# Side-chain swaps in a minibinder against a RES domain protein

The target is a RES domain-containing protein from a Chloroflexota bacterium.

Target sequence: MTSPIKEWRNTLSKYRPRKIRGAFWFRAVIPSRARTILDIAKSEEYGGRYNTPGQFGALYLSRTIKGCEEEVKGRPASPKKYAVGKIKVTLEKVCDLTDPGLLRKLKISKKQLTTKNYLETRVLGELARDEGFEAILVPSAAGDFNNLVIFKDQLIGSSRVELMETTPLALS

Starting binder, 72 residues: NILLELKAPVTEKAFQELKEEAKKVGFTATKNPDGSISIYPPPGKKSYDDLSEKEKKELAEVVEDYNPGYPP

Predicted complex (target, then binder):
Amino acid sequence: MTSPIKEWRNTLSKYRPRKIRGAFWFRAVIPSRARTILDIAKSEEYGGRYNTPGQFGALYLSRTIKGCEEEVKGRPASPKKYAVGKIKVTLEKVCDLTDPGLLRKLKISKKQLTTKNYLETRVLGELARDEGFEAILVPSAAGDFNNLVIFKDQLIGSSRVELMETTPLALS
Amino acid sequence: NILLELKAPVTEKAFQELKEEAKKVGFTATKNPDGSISIYPPPGKKSYDDLSEKEKKELAEVVEDYNPGYPP
Repeated sequence: MTSPIKEWRNTLSKYRPRKIRGAFWFRAVIPSRARTILDIAKSEEYGGRYNTPGQFGALYLSRTIKGCEEEVKGRPASPKKYAVGKIKVTLEKVCDLTDPGLLRKLKISKKQLTTKNYLETRVLGELARDEGFEAILVPSAAGDFNNLVIFKDQLIGSSRVELMETTPLALS
Repeated sequence: NILLELKAPVTEKAFQELKEEAKKVGFTATKNPDGSISIYPPPGKKSYDDLSEKEKKELAEVVEDYNPGYPP
């Protein structure tokens, strides 16, 4: 079996981490879930693009509120009303998977990160978490914007993820 | 008739919780041999558009945590 995992791990272990210094990111949930918007327990059970069900949970944020709208429009049974959390993010160890230099070393295209096949992206999420990154910065499959996937159980030092406010979002 | 099909598998714990939550509000969730989940409407309903606004809200609650990185 040919597997890039050893090479990916080696590349990630040498990657100089990026920092996020009190930037605002956004997450949309149905209003009944607004009080638990930062919780990751359900993410562990249901999984996502970058985390396999049963392994670990992760917090998925979008760069913009419009990005949240694009993400939730594609969900099953998406309702018309959401609550959007404005979340202040301070992180020390971020792996930037939108960086063309890193993607070249991993031999991964942006297209591979945005397909419906989650096998590779879930391995990348696991490897980045295992290498001690607190988050990965990734392109969205839903539009021309970035998502941040935070491994909340890996936060170090003064790293923080803080809900600042919640505002309504109505989909058209 | 199937109302929704959730193609990406989840943990057994997640499926059992989803199945129970669906049942509480009149929907039926079954796990298919390939690990996907089929959700069926309440009796007398055939599609999403047949659902009342209350039923649409309840369905959204049932599937809110299902988010394997849907495309746009």

Every structure here was predicted, and every outcome reflects a computed score for the interface rather than a measurement.

## Mutant 1: D65P + Y70N + P71H

Binder D65, in helix 2, formed a salt bridge with target R33 and lay against K42 and Y46. In the following loop, Y70 rested on target G74, R75 and P76, while P71 grazed G74.

The mutant came out ahead in the prediction and became the current lead. P65 packed against the same residues as the aspartate, and binder E64 took over the salt bridge to R33. N70 met target E71, and H71 met target Y60. The proline may have settled the end of the helix, although no swap could be credited alone.

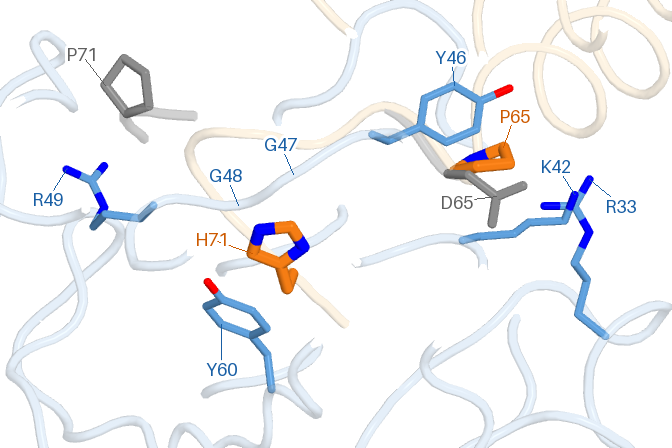
P71H and D65P near target R33, K42, Y46 and Y60, with old side chains in gray, new ones in orange and target residues in blue. In every panel, a dashed line is a polar contact in that particular model; the text counts only contacts that most of the models share.

## Mutant 2: A8Q + P68Q

Binder loop residue A8 only brushed target Y118. P68, in helix 2, packed on Y118 and shared a backbone hydrogen bond with target R49.

Predicted binding was improved, and both swaps were carried into the current lead. The binder shifted on the target. Q8 lay against Y118 and hydrogen-bonded to the backbone of target K116, while Q68 bonded to target R27 and the backbone of A28. Binder E64 traded its salt bridge for a bond to the backbone of target I30. Glutamine's long reach and its ability to both donate and accept hydrogen bonds probably suited these sites.

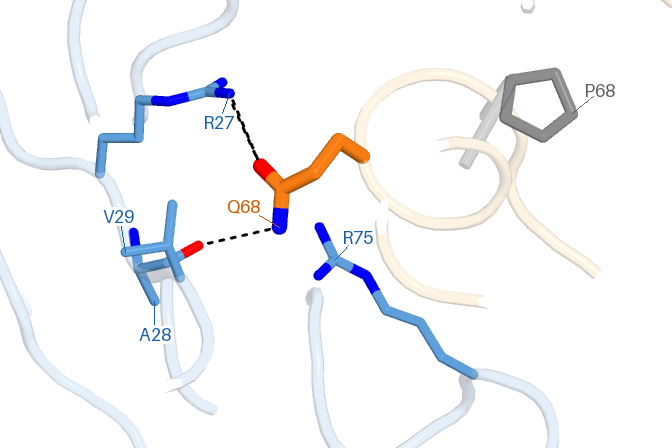
P68Q beside target R27, A28, V29 and R75.

## Mutant 3: A14V + Y48F + Y66N

Binder A14, in helix 1, sat against target E45 and Y46. Y66, in helix 2, also touched Y46, and loop residue Y48 touched target A77.

The result was a large predicted loss, with no reliable placement of the binder. Crowding at position 14 or removal of the ring at 66 could have disturbed the packing around target Y46.

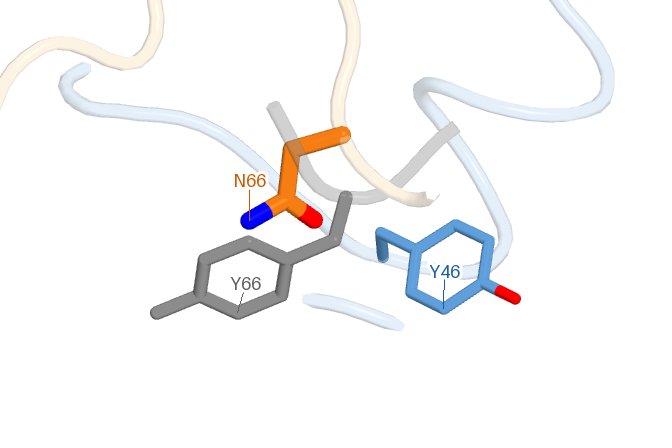
Y66N and target Y46.

## Mutant 4: L4R + E64I + N70E

Binder L4, in strand 1, contacted target P76, and E64 lay against I30 and R33 while bonding to the I30 backbone. N70 now touched target Y118 and hydrogen-bonded to R122 and the backbones of Y46 and G47.

Predicted affinity fell steeply, and the binding mode became uncertain. Isoleucine has no side-chain hydrogen bonds to offer, glutamate lacks asparagine's donor group, and arginine put a charge at a nonpolar contact. Any of these might have contributed.

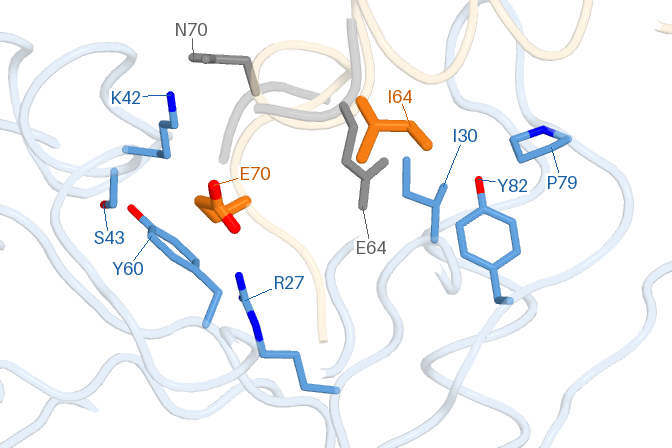
N70E and E64I, overlaid on the earlier pose, with target R27, I30, K42 and Y60.

## Mutant 5: L4M + Q8F + A14V

These swaps replaced the binder's leucine on target P76, its glutamine bonded to the K116 backbone, and its alanine against E45 and Y46.

This mutant was far inferior by the score. M4 reached target P76 and A77, and F8 kept the Y118 contact without the hydrogen bond. V14 still touched E45 and Y46, but binder V10 left Y46, T11 lost its bonds to the E45 backbone, and E17 came close to the like-charged E45. The branched valine may have pushed this segment out of position.

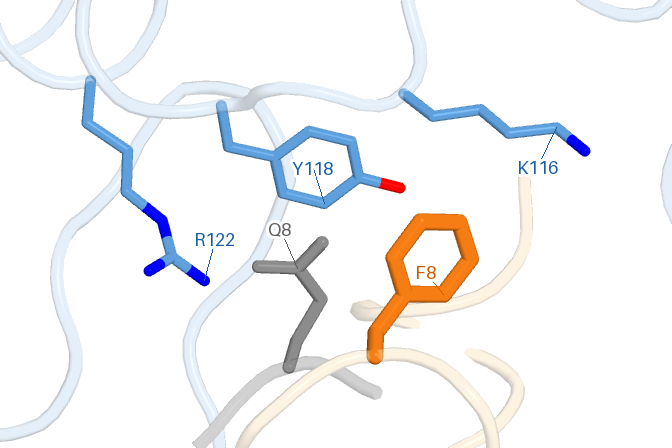
Q8F with target K116, Y118 and R122.

## Mutant 6: L59P + Y66F + N67D

In binder helix 2, L59 touched target A77 and Y66 touched Y46. N67 lay along target R75, bonded to it through its own backbone, and also bonded to the backbone of P76.

The mutant finished far behind in the prediction and could not be placed with confidence. Proline within a helix often distorts it, and aspartate cannot donate a hydrogen bond as asparagine can. The cost of removing the tyrosine hydroxyl could not be separated from these effects.

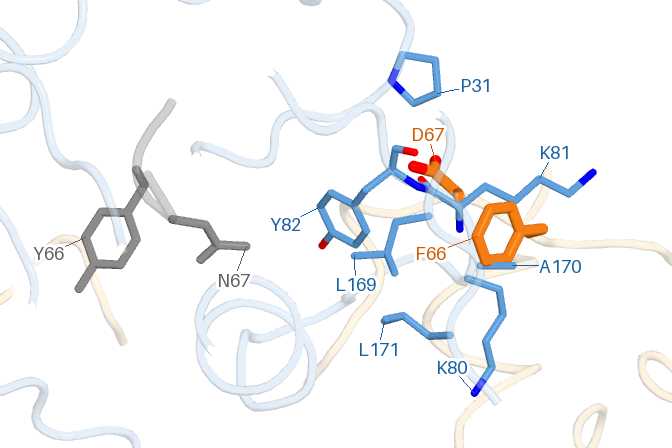
Y66F and N67D, overlaid on the earlier pose, with target P31, K80, K81 and Y82.

## Mutant 7: Q8G + L18A + P65E

Binder Q8 engaged target K116 and Y118. L18, in helix 1, rested on target Y46, as did P65, which also reached R33 and K42.

Predicted binding was greatly reduced, and the binder adopted a different pose. G8 and A18 made no lasting contact, and E65 only skimmed Y46. Stripping nonpolar surface from around that ring was a plausible cause, together with the loss of the glutamine.

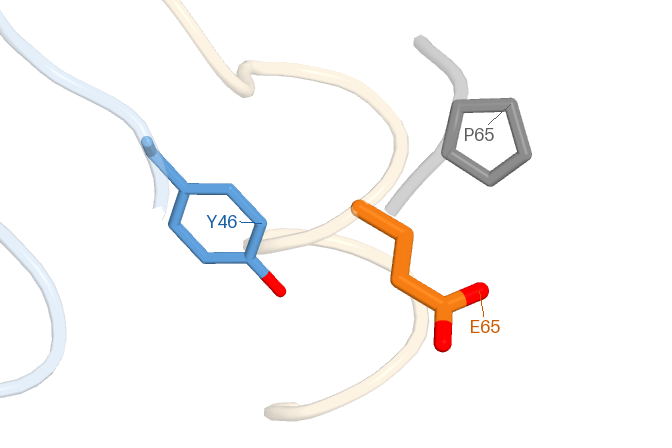
P65E and target Y46.

## Mutant 8: N67T + Q68G

Binder N67 hydrogen-bonded with target R75 and the P76 backbone, and Q68 with R27 and the A28 backbone.

Predicted affinity fell. T67 kept its backbone bond to R75 and G68 bonded to R27 through its backbone, but the bonds to P76 and A28 disappeared. Binder E64 and N70 also lost their bonds to the backbones of target I30 and Y46, suggesting that the amides helped hold a wider network together.

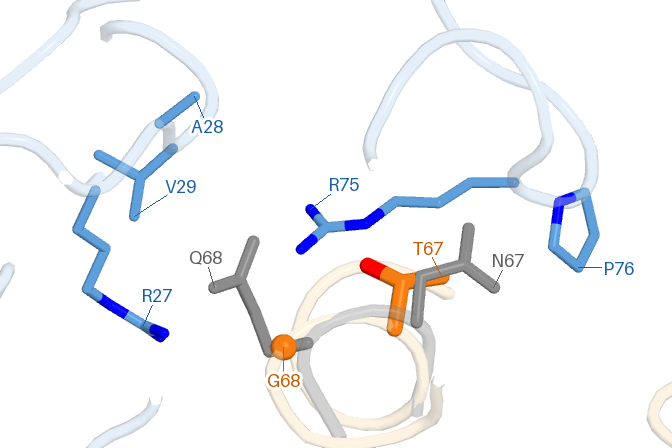
Q68G and N67T with target R27, A28, V29, R75 and P76.

## Mutant 9: A60I + N67M

Binder A60, in helix 2, touched target P79, while N67 bonded to the P76 backbone.

The pair brought a predicted loss. I60 extended its packing to target I30 and A77, and M67 lay on R75 and P76 without hydrogen bonds. The added nonpolar contact apparently did not repay the lost polar ones, though isoleucine may itself have been too bulky.

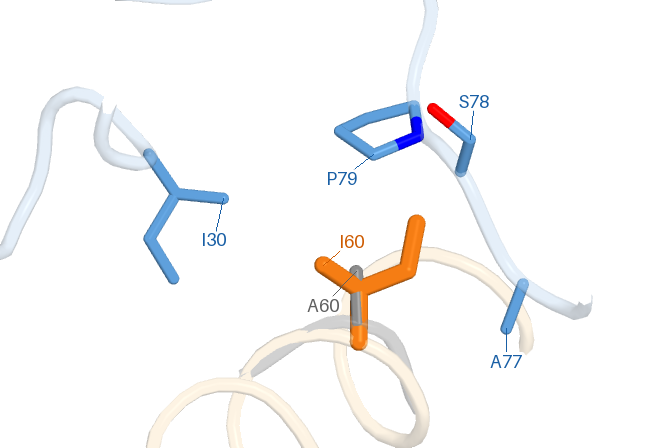
A60I with target I30, A77, S78 and P79.

## Mutant 10: A14W + N67W

Tryptophan replaced both the binder's alanine against target E45 and Y46 and its asparagine beside R75 and P76.

The mutant came out well behind in the prediction. W14 touched only Y46, and W67 packed on R75 and P76 with no hydrogen bonds. Binder E17 lost hold of target Y46, and L59 left A77, as though the large rings had wedged the surfaces apart.

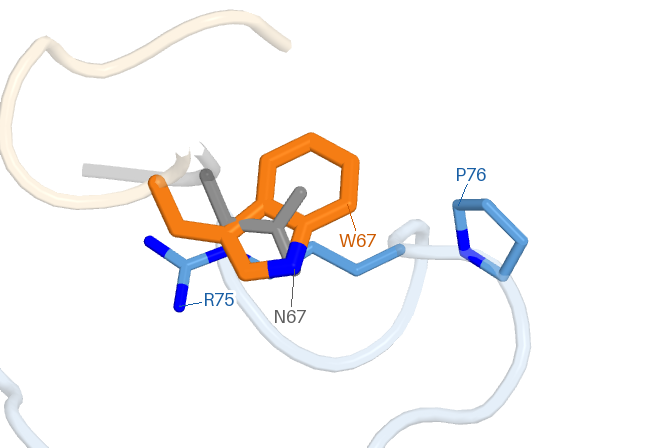
N67W beside target R75 and P76.

## Mutant 11: A60I + E61L + Y66I

Binder A60 contacted target P79, and Y66 contacted Y46. Between them in helix 2, E61 packed on target I30 and hydrogen-bonded to S32 and, through its backbone, to R33.

Predicted binding was sharply reduced, and no dependable pose emerged. The binder had stayed in place with A60I in mutant 9, so suspicion fell more on E61L, Y66I or the combination.

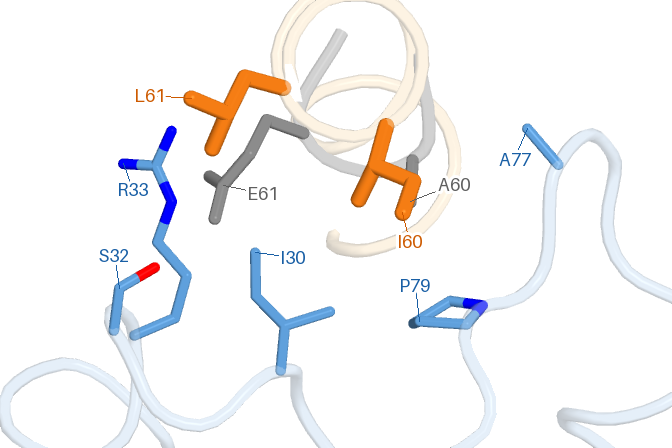
A60I and E61L with target I30, S32, R33, A77 and P79.

## Mutant 12: L4V + P9E + E61S

Binder L4 lay on target P76, loop residue P9 lightly touched Y46 and P53, and E61 engaged I30, S32 and R33.

Predicted binding was essentially unchanged, and the current lead stayed. V4 preserved the P76 contact, E9 remained peripheral near target R122, and S61 kept only the backbone bond to R33. The glutamate side chain at 61 therefore seemed dispensable, unless another swap compensated.

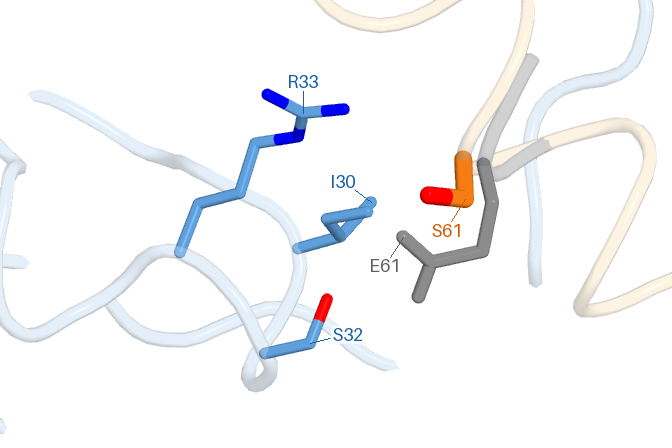
E61S with target I30, S32 and R33.

## Mutant 13: L59S + Y66L

Binder L59 packed against target A77, and Y66 against target Y46.

A large predicted loss followed, leaving the binder's position unresolved. Serine removed nonpolar bulk and leucine removed an aromatic ring, which may have weakened the interface or the binder's own fold.

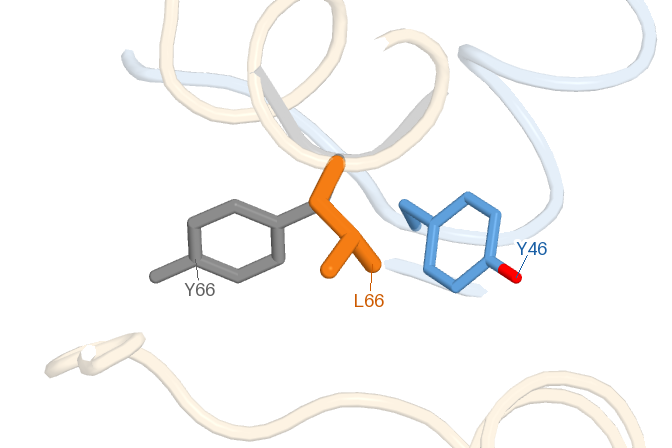
Y66L and target Y46.

## Mutant 14: Y48W + E61V

Binder Y48 rested on target A77, while E61 touched I30 and bonded to S32 and R33.

This mutant was about level by the score and was not carried forward. W48 still met A77, and V61 kept the I30 contact and the backbone bond to R33. Binder H71 lost its bonds to target E71 and Y118, while N70 gained one to Y118. The bond to S32 again appeared to matter little.

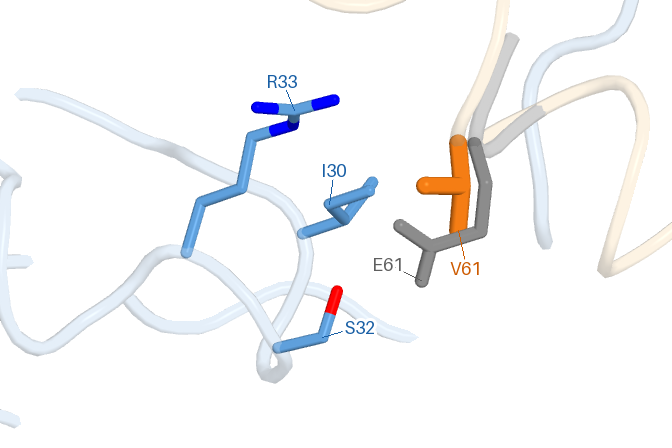
E61V with target I30, S32 and R33.

## Mutant 15: E61L + E64Q

Both binder glutamates lay against target I30, with E61 bonded to S32 and E64 to the I30 backbone.

Predicted affinity fell a long way, and the pose was no longer trustworthy. Since serine and valine had been tolerated at 61, the charge at 64, near target R33, may have mattered more. Both mutants containing E61L had lost their pose, however, so leucine remained suspect.

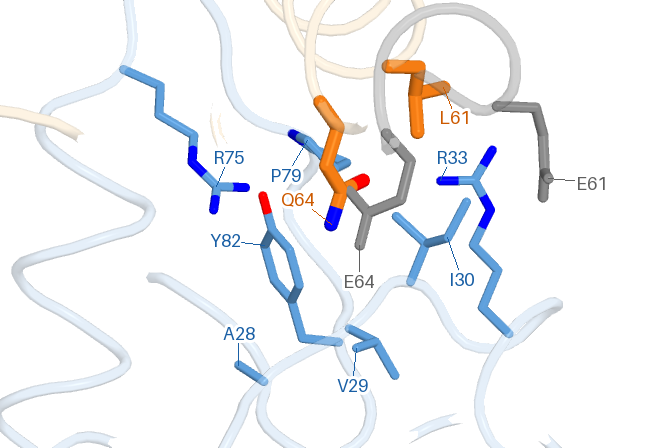
E64Q and E61L with target I30, R33, R75 and P79.

## The final design

Mutant 2 was the best overall. It carried A8Q + D65P + P68Q + Y70N + P71H, had a confidently predicted interface, and was far superior to the starting binder by the score.

Final sequence: NILLELKQPVTEKAFQELKEEAKKVGFTATKNPDGSISIYPPPGKKSYDDLSEKEKKELAEVVEPYNQGNHP

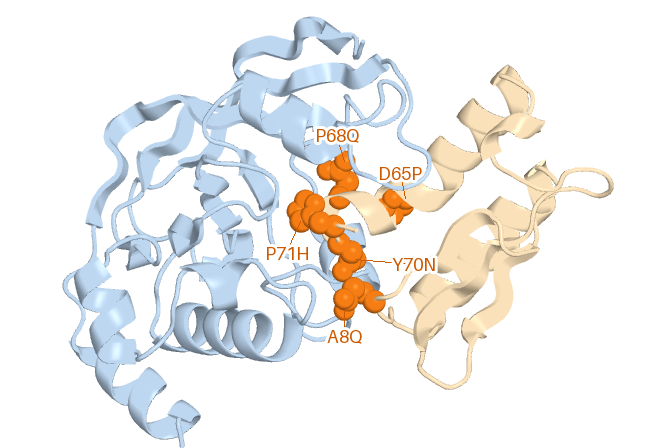
The final complex, with the target in pale blue, the binder in pale orange and side chains that differ from the start as orange spheres.

## What the predictions favor for this target

Because swaps always came in groups, each positional preference is an inference.

The predictions favor close packing around target Y46, supplied by binder V10, a small A14, L18, P65 and an aromatic Y66. Nearby, binder T11 hydrogen-bonds to target E45, and E17 pairs with K42. Binder L4, L59 and A60 provide nonpolar cover for target P76, A77 and P79.

They also favor polar side chains that reach the target's backbone: binder Q8 to K116, E64 to I30, N67 to P76, Q68 to A28, and N70 to Y46 and G47. Binder positions 4, 9, 48 and 61 appear more forgiving, having accepted valine, glutamate, tryptophan, and serine or valine, respectively.

Changes to avoid, on these predictions, are extra bulk at binder position 14, proline or serine at 59, leucine at 61, and replacement of Q8, E64, Y66 or N67. Larger nonpolar side chains at the expense of hydrogen bonds brought no predicted gain.